# A helical minibinder on the strands of a cupin

## The starting interface

The starting design was a 92-residue minibinder that laid two helices against a cupin from Micrococcales. All structures and binding effects described here came from computer prediction, with nothing measured.

Target sequence: MSAFEVYKVELPAGASTEPHDHLSDEVEDVYAIVRGSGWLVVDEQHTALTVGHFVAVTKESTRYVIAGENGCDLVAICA

Starting binder sequence: SIFFFSVPFDENNEKMVSVLEEFLDALANGEGITSKEYKIFIVKIVIGKMESLEKVLEKEIKKDPSENLKKFKKSIKKLIRRAEEILKELQS

The predicted pose of the binder on its target:
């Protein structure tokens, strides 16, 4: 493992991230929801997210996050 | 896109440590929705990732014994120990 990336993503209400996968860099993401609520979309499947929700997403899956009405902040570790 | 913002290795060490601390805080304080078993799965992944980073830092310090790299490695080691404590509490 030659790279280690950490993100904090702060989404205002109604915002979403760009869908992508990690096939090219073979990275597995883990997420923690730290504020607000929203939905994680993995390969067209929606999962509701609230504070305290943790998820891991495999490198093959296309993922993005949709913020709920009060926005959504998340922390991601990608390596 | 907003979904990721890459933090450069050397210039943002304190920011990276702070974000990792926030992740661990969420694991330690987050009771409720996510099951204990799934949190164990997540924290083991995080420990593995931080251990890999520590090994990379050890190699880089041997090449260039920078005080900034040594400080960063010390911070990562402290985070690993905290994550191990969280894991122990989840497994108890």

The site consisted mostly of strands rich in nonpolar side chains. From the binder's first helix, M16, V19 and L20 gathered around target V6, while F23 reached across target V30, Y31, A32, F54, V75 and I77. The second helix ran from Y38, beside target F54, to L53, beside target F4. Between the helices, binder T34 hydrogen-bonded to the target's backbone. Each trial altered the working design, meaning the best one found up to that point.

## The loops and the two helices

Trial 1 combined S6→N and I33→Y in the binder's loops. S6 had hydrogen-bonded to target E5, and I33 had grazed target T50 and H53. By the model, the chance of binding stayed about level, and neither replacement was kept. N6 made no lasting contact, whereas Y33 settled against T50 and H53. A loss and a gain may have cancelled, or both may have mattered little.

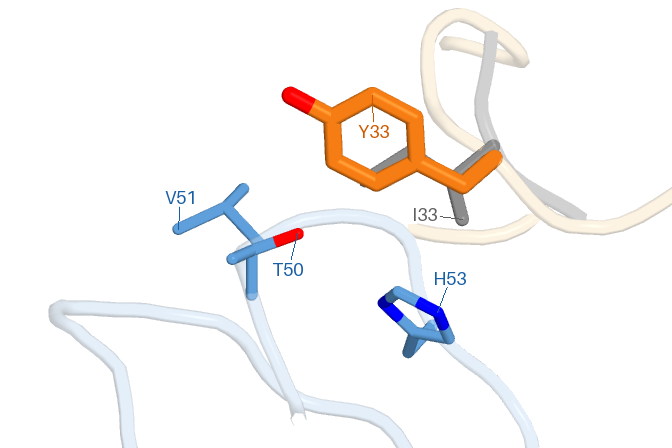
I33→Y beside target T50, V51 and H53, with the old side chain gray, the new one orange and the target's residues blue. Each close-up shows one of several predicted models, with close polar atoms joined by dashes; a bond that most other predictions lack is treated as absent in the text.

In trial 2, I42→F replaced a second-helix residue that lay against target V30, F54, V55 and A56. The model judged this variant less likely to bind. It could not place the binder reliably, so the new contacts were unknown, but a rigid ring may have been too bulky for the space that isoleucine filled.

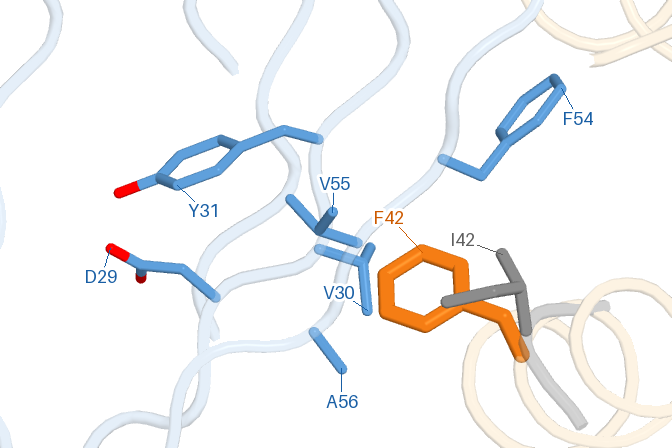
I42→F laid onto the earlier pose, near target V30, F54, V55 and A56.

Trial 3 paired V19→L in the first helix with I33→P in the connecting loop. V19 had touched target V6 and V75, while I33 had only brushed target T50 and H53. The pair was far more likely to bind, by the model, and became the working design. L19 now lay along target V6, Y7 and K8, and P33 rested on target G52 and H53. Leucine reaches farther than valine and suits a helix better, while proline may have stiffened the loop in a useful shape. Their separate shares could not be told apart.

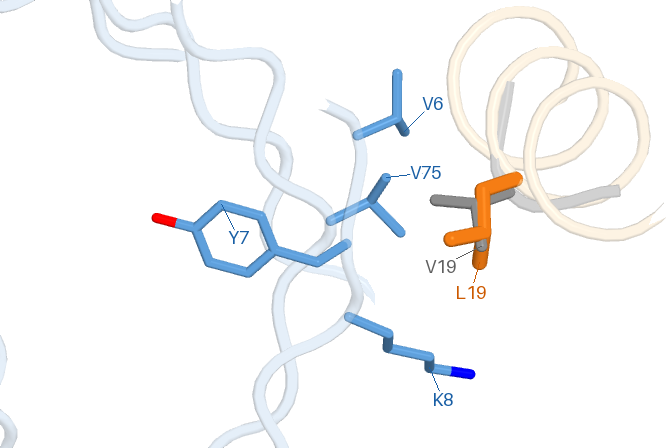
V19→L among target V6, Y7, K8 and V75.

Trial 4 made F3→L near the binder's N-terminus, where the phenylalanine had no regular partner on the target. The predicted likelihood of binding hardly moved, and F3 stayed. Leucine found no partner either, which probably explains the indifference.

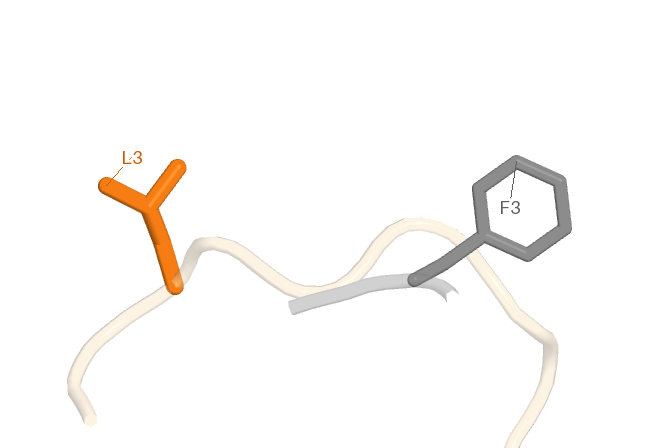
F3→L with the old binder laid onto the new pose, and no target residue close enough to be drawn.

Trial 5 put E22→I and F23→R into the first helix. E22 had formed a salt bridge with target K8 and touched target V75, and F23 had covered the nonpolar patch around target V30, A32, F54 and I77. Binding became far less likely in the model, which produced no dependable complex. Putting a charge on that patch was plausibly costly, but the salt bridge was removed at the same time and could have shared the blame.

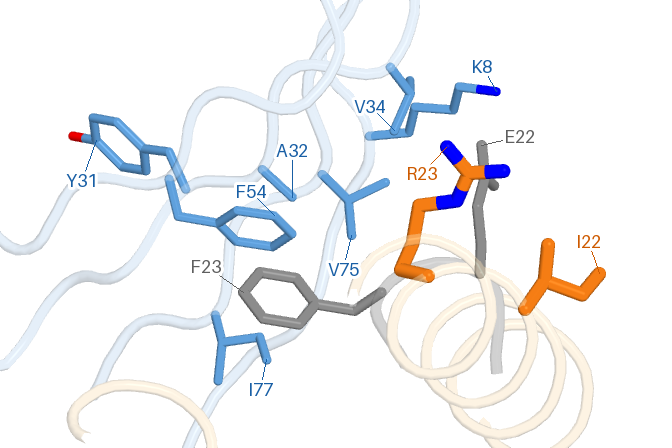
F23→R and E22→I laid onto the earlier pose, near target K8, A32, F54, V75 and I77.

## Along the second helix

Trial 6 was Y38→R. The binder's tyrosine had leaned on target F54 and V55 and hydrogen-bonded to the backbone of target A56. The variant came out less likely to bind, by the model. Arginine preserved the bond to A56 but lost the packing, suggesting that the aromatic ring contributed something a hydrogen bond alone could not supply.

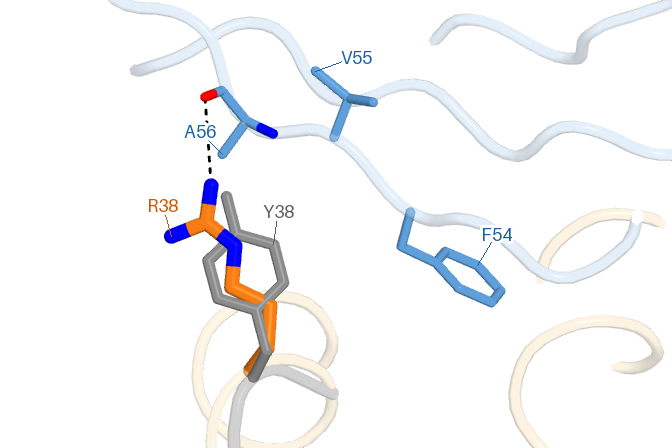
Y38→R beside target F54, V55 and A56.

Farther along the helix, trial 7 made K49→G. The lysine had lain against target F4 and I77 and donated a hydrogen bond to the backbone of target E28. The model rated the result far less likely to bind, and its placement was uncertain. Lysine offers a nonpolar stem with a polar tip, and glycine has neither. Glycine could also have loosened the helix.

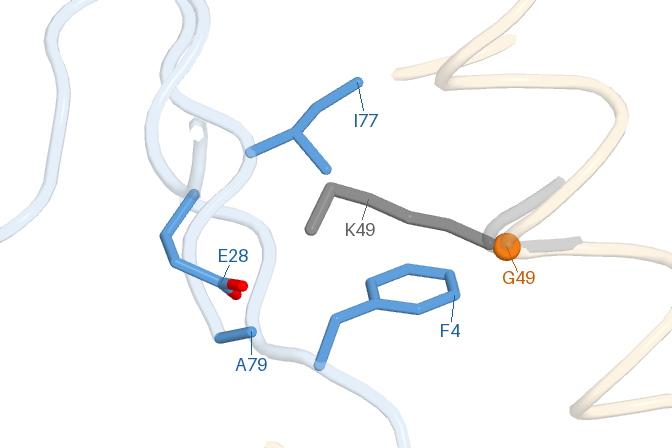
K49→G laid onto the earlier pose, near target F4, E28, I77 and A79.

Next door, trial 8 tested M50→R, at a binder residue that only skimmed target F4. The modelled chance of binding dropped steeply, and no reliable arrangement emerged. So light a contact did not explain so large an effect. Methionine may have supported the binder's own fold, or a charge may have been unwelcome near the target's ring.

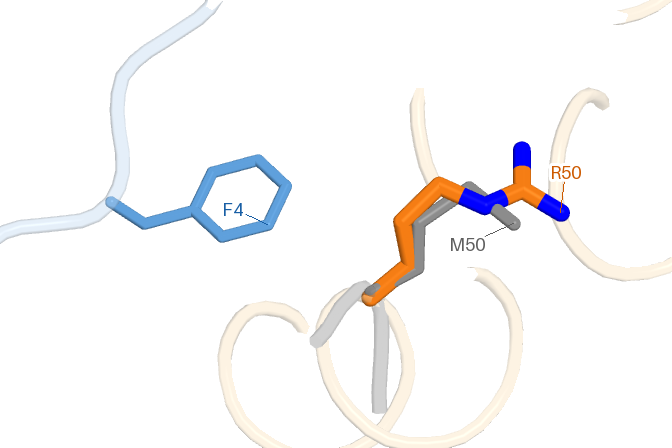
M50→R next to target F4.

Trial 9 brought I42→F to the working design that carried L19 and P33, where the isoleucine touched target V30, F54 and A56. By the model, it was far less likely to bind. F42 held those contacts and added target V55, but binder Y38 lost both its packing on F54 and V55 and its bond to A56. The larger ring apparently made room at its neighbor's expense, a reminder to look beyond the residue replaced.

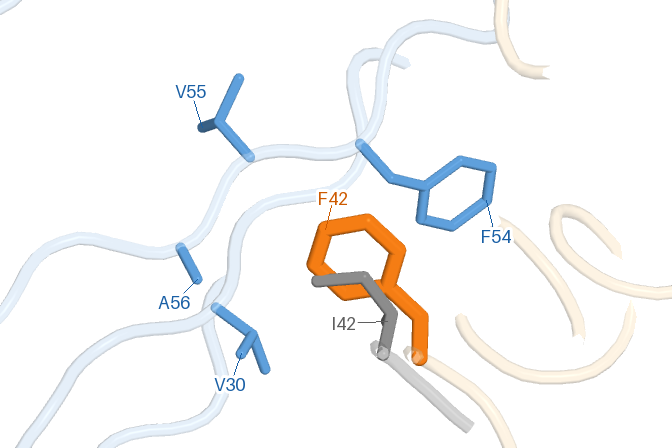
I42→F among target V30, F54, V55 and A56.

In trial 10, K49→A shortened the binder side chain that had reached target F4, I77 and the E28 backbone. This left the design far less likely to bind in the model, with no trustworthy pose. Because alanine favors helices, the loosening proposed for glycine could not easily account for both results. Loss of the lysine's own contacts was the simpler explanation.

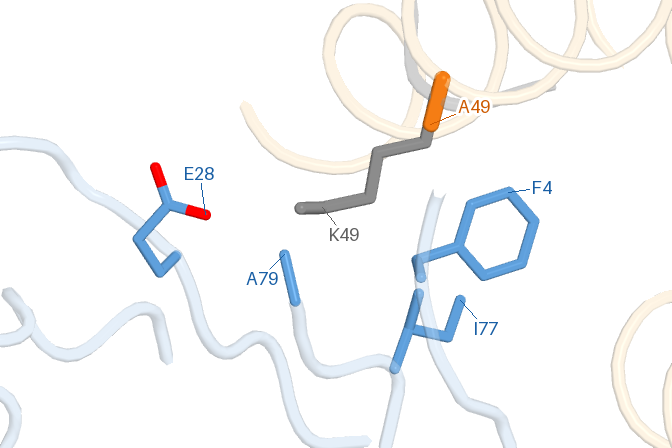
K49→A laid onto the earlier pose, near target F4, E28, I77 and A79.

Trial 11 joined F9→H with I42→L. Binder F9, in a loop, had touched target M1, and I42 had met target V30, F54 and A56. Together they made binding far less likely, by the model. H9 had no stable contact, and L42 kept V30 and F54 but missed A56. The first helix was affected too: E22 gained target V34, while L20 lost target I77 and F23 lost target V30 and Y31. The binder seemed to have shifted in its seat, though either replacement could have caused that.

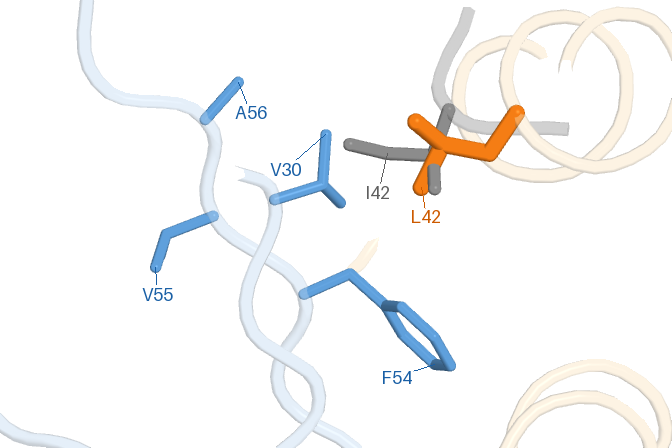
I42→L among target V30, F54, V55 and A56.

## The connecting loop and the helix faces

Trial 12 introduced T34→F in the binder's connecting loop. Threonine had both rested on target F54 and hydrogen-bonded to its backbone. The model found the variant far less likely to bind and could not settle on a pose. Phenylalanine has no hydroxyl and needs much more room, so it probably could not reproduce that close approach to the strand.

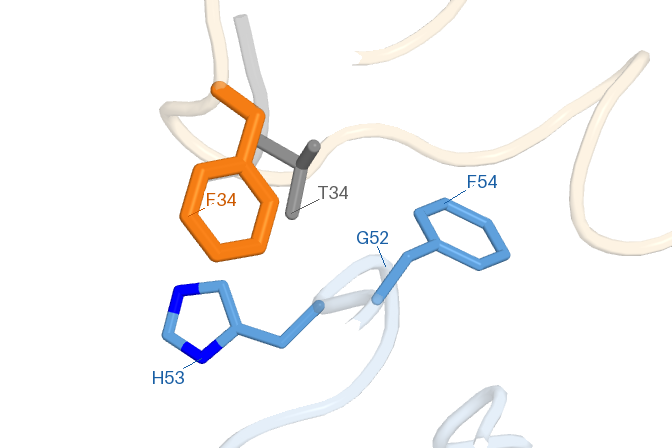
T34→F near target G52, H53 and F54.

Trial 13 made K39→V and K49→W in the second helix. K39 had lain on target F54, while K49 had bridged target F4, I77 and the E28 backbone. Predicted binding became far less likely, and the complex was too uncertain to read. Valine may have been too short and tryptophan too broad to stand in for lysine. The result fitted a need for K49 without isolating it.

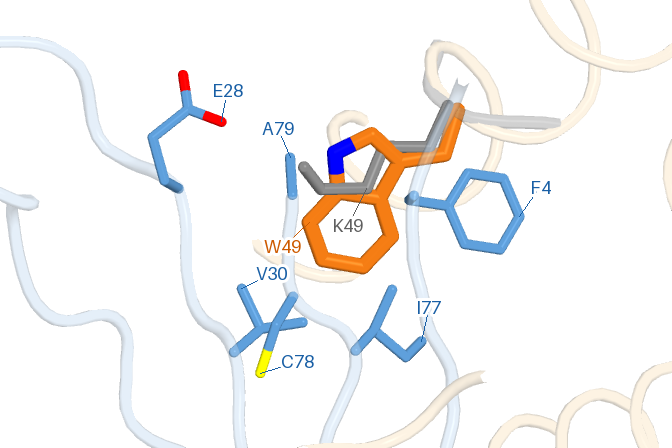
K49→W laid onto the earlier pose, near target F4, E28, V30, I77 and A79.

Trial 14 coupled E22→M with K49→A, changing the binder's partner for target K8 and V75 along with its partner for target F4, I77 and E28. This design was far less likely to bind, by the model, and lacked a credible pose. K49→A had already done comparable damage alone, so the trial said little about the value of the salt bridge.

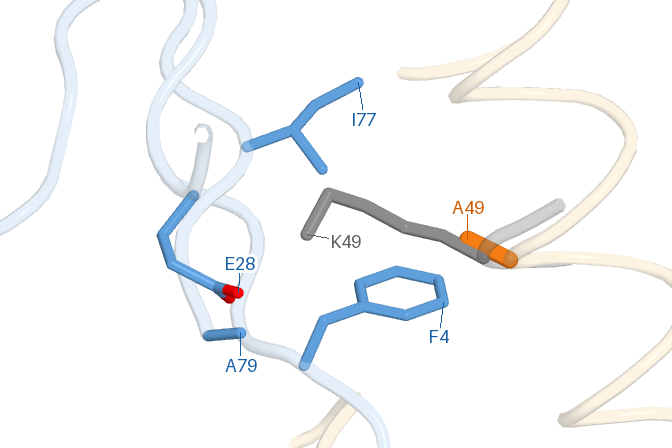
K49→A laid onto the earlier pose, with target F4, E28, I77 and A79.

Trial 15 placed I42→P within the second helix, at the residue facing target V30, F54 and A56. The model's estimate of the chance of binding fell sharply, and no clear placement was found. Proline lacks the backbone hydrogen needed for helical bonding, so it may have bent the helix as well as giving up the isoleucine's fit.

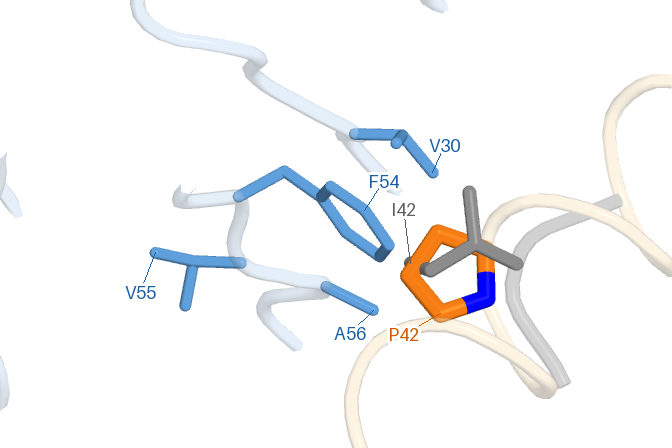
I42→P laid onto the earlier pose, near target V30, F54, V55 and A56.

In trial 16, L19→E changed the first-helix residue lying along target V6, Y7 and K8. By the model, the glutamate variant was far less likely to bind. E19 still touched Y7 and K8 and even added a hydrogen bond to the K8 backbone, but it no longer covered V6. Nonpolar packing was apparently worth more here than the extra bond, despite the nearby positive charge.

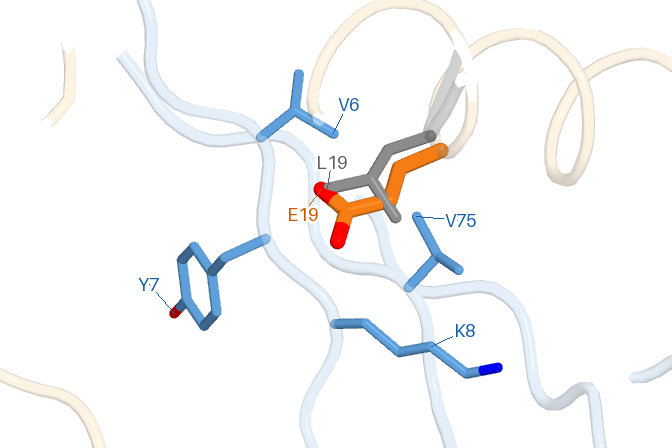
L19→E among target V6, Y7, K8 and V75.

Trial 17 combined P33→A with Y38→R. Binder P33 had sat on target G52 and H53, and Y38 had packed against target F54 and V55 while bonding to the A56 backbone. The model made this pair far less likely to bind. A33 fell out of regular contact, and R38 was left with a hydrogen bond to the F54 backbone. The drop exceeded that for Y38→R alone, suggesting that proline helped through its contacts, its rigidity or both.

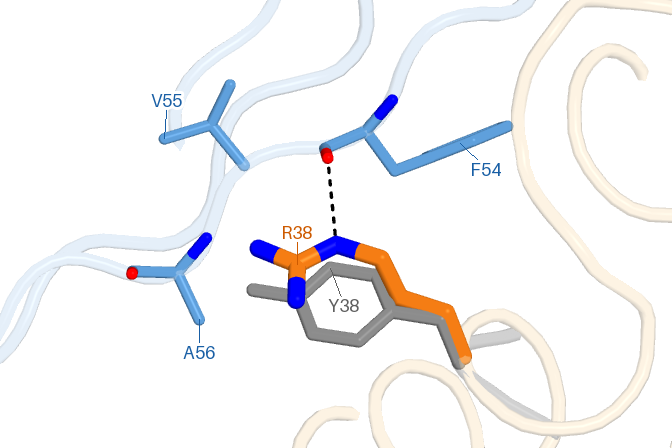
Y38→R with target F54, V55 and A56.

Trial 18 made S52→I in the second helix, where the serine had no consistent contact with the target. The variant was more likely to bind, by the model, and became the working design. I52 only grazed target M1, too little to explain the gain convincingly. It may have added some nonpolar cover at the rim or steadied the helix.

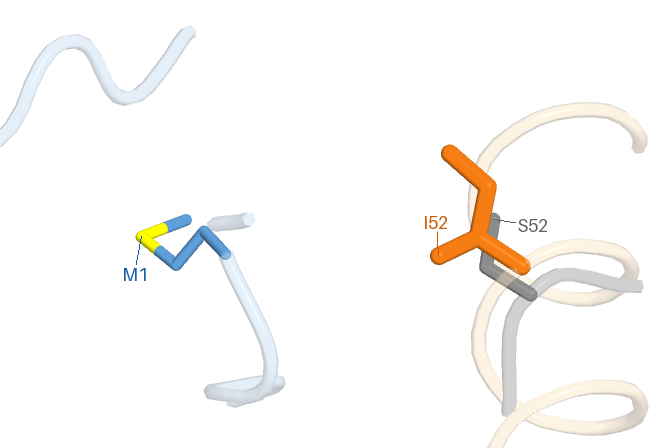
S52→I next to target M1.

## The interface as a whole

The best design overall carried V19→L, I33→P and S52→I. By the model, it was far more likely to bind than the starting design, and its interface was predicted with confidence.

Final binder sequence: SIFFFSVPFDENNEKMVSLLEEFLDALANGEGPTSKEYKIFIVKIVIGKMEILEKVLEKEIKKDPSENLKKFKKSIKKLIRRAEEILKELQS

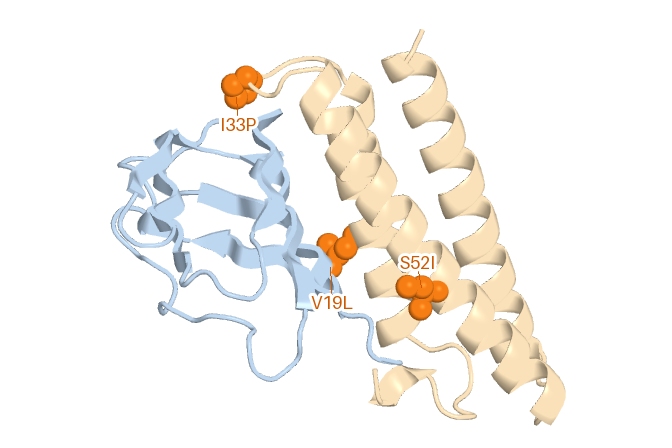
The whole final complex, with the target pale blue, the binder pale orange and the side chains that differ from the start as orange spheres.

For this target, the predictions favored closely fitted nonpolar side chains, supported by hydrogen bonds to the target's backbone. On the binder's first helix, that meant leucine at 19 over target V6, and F23 on the patch around target V30, F54 and I77, although F23 was never replaced alone. In the connecting loop, they favored proline at 33 and a small, hydrogen-bonding threonine at 34. The second helix did best with tyrosine at 38 against target F54 and V55, isoleucine at 42 against target V30 and A56, and a long lysine at 49 reaching past target F4 to the E28 backbone. Methionine at 50 and isoleucine at 52 were preferred for less clear reasons.

The predictions argued against charged replacements at binder positions 19, 38 and 50, bulky rings at 34 and 42, proline at 42, and shortening K49. A new contact or hydrogen bond was not favored when it came at the cost of packing already in place.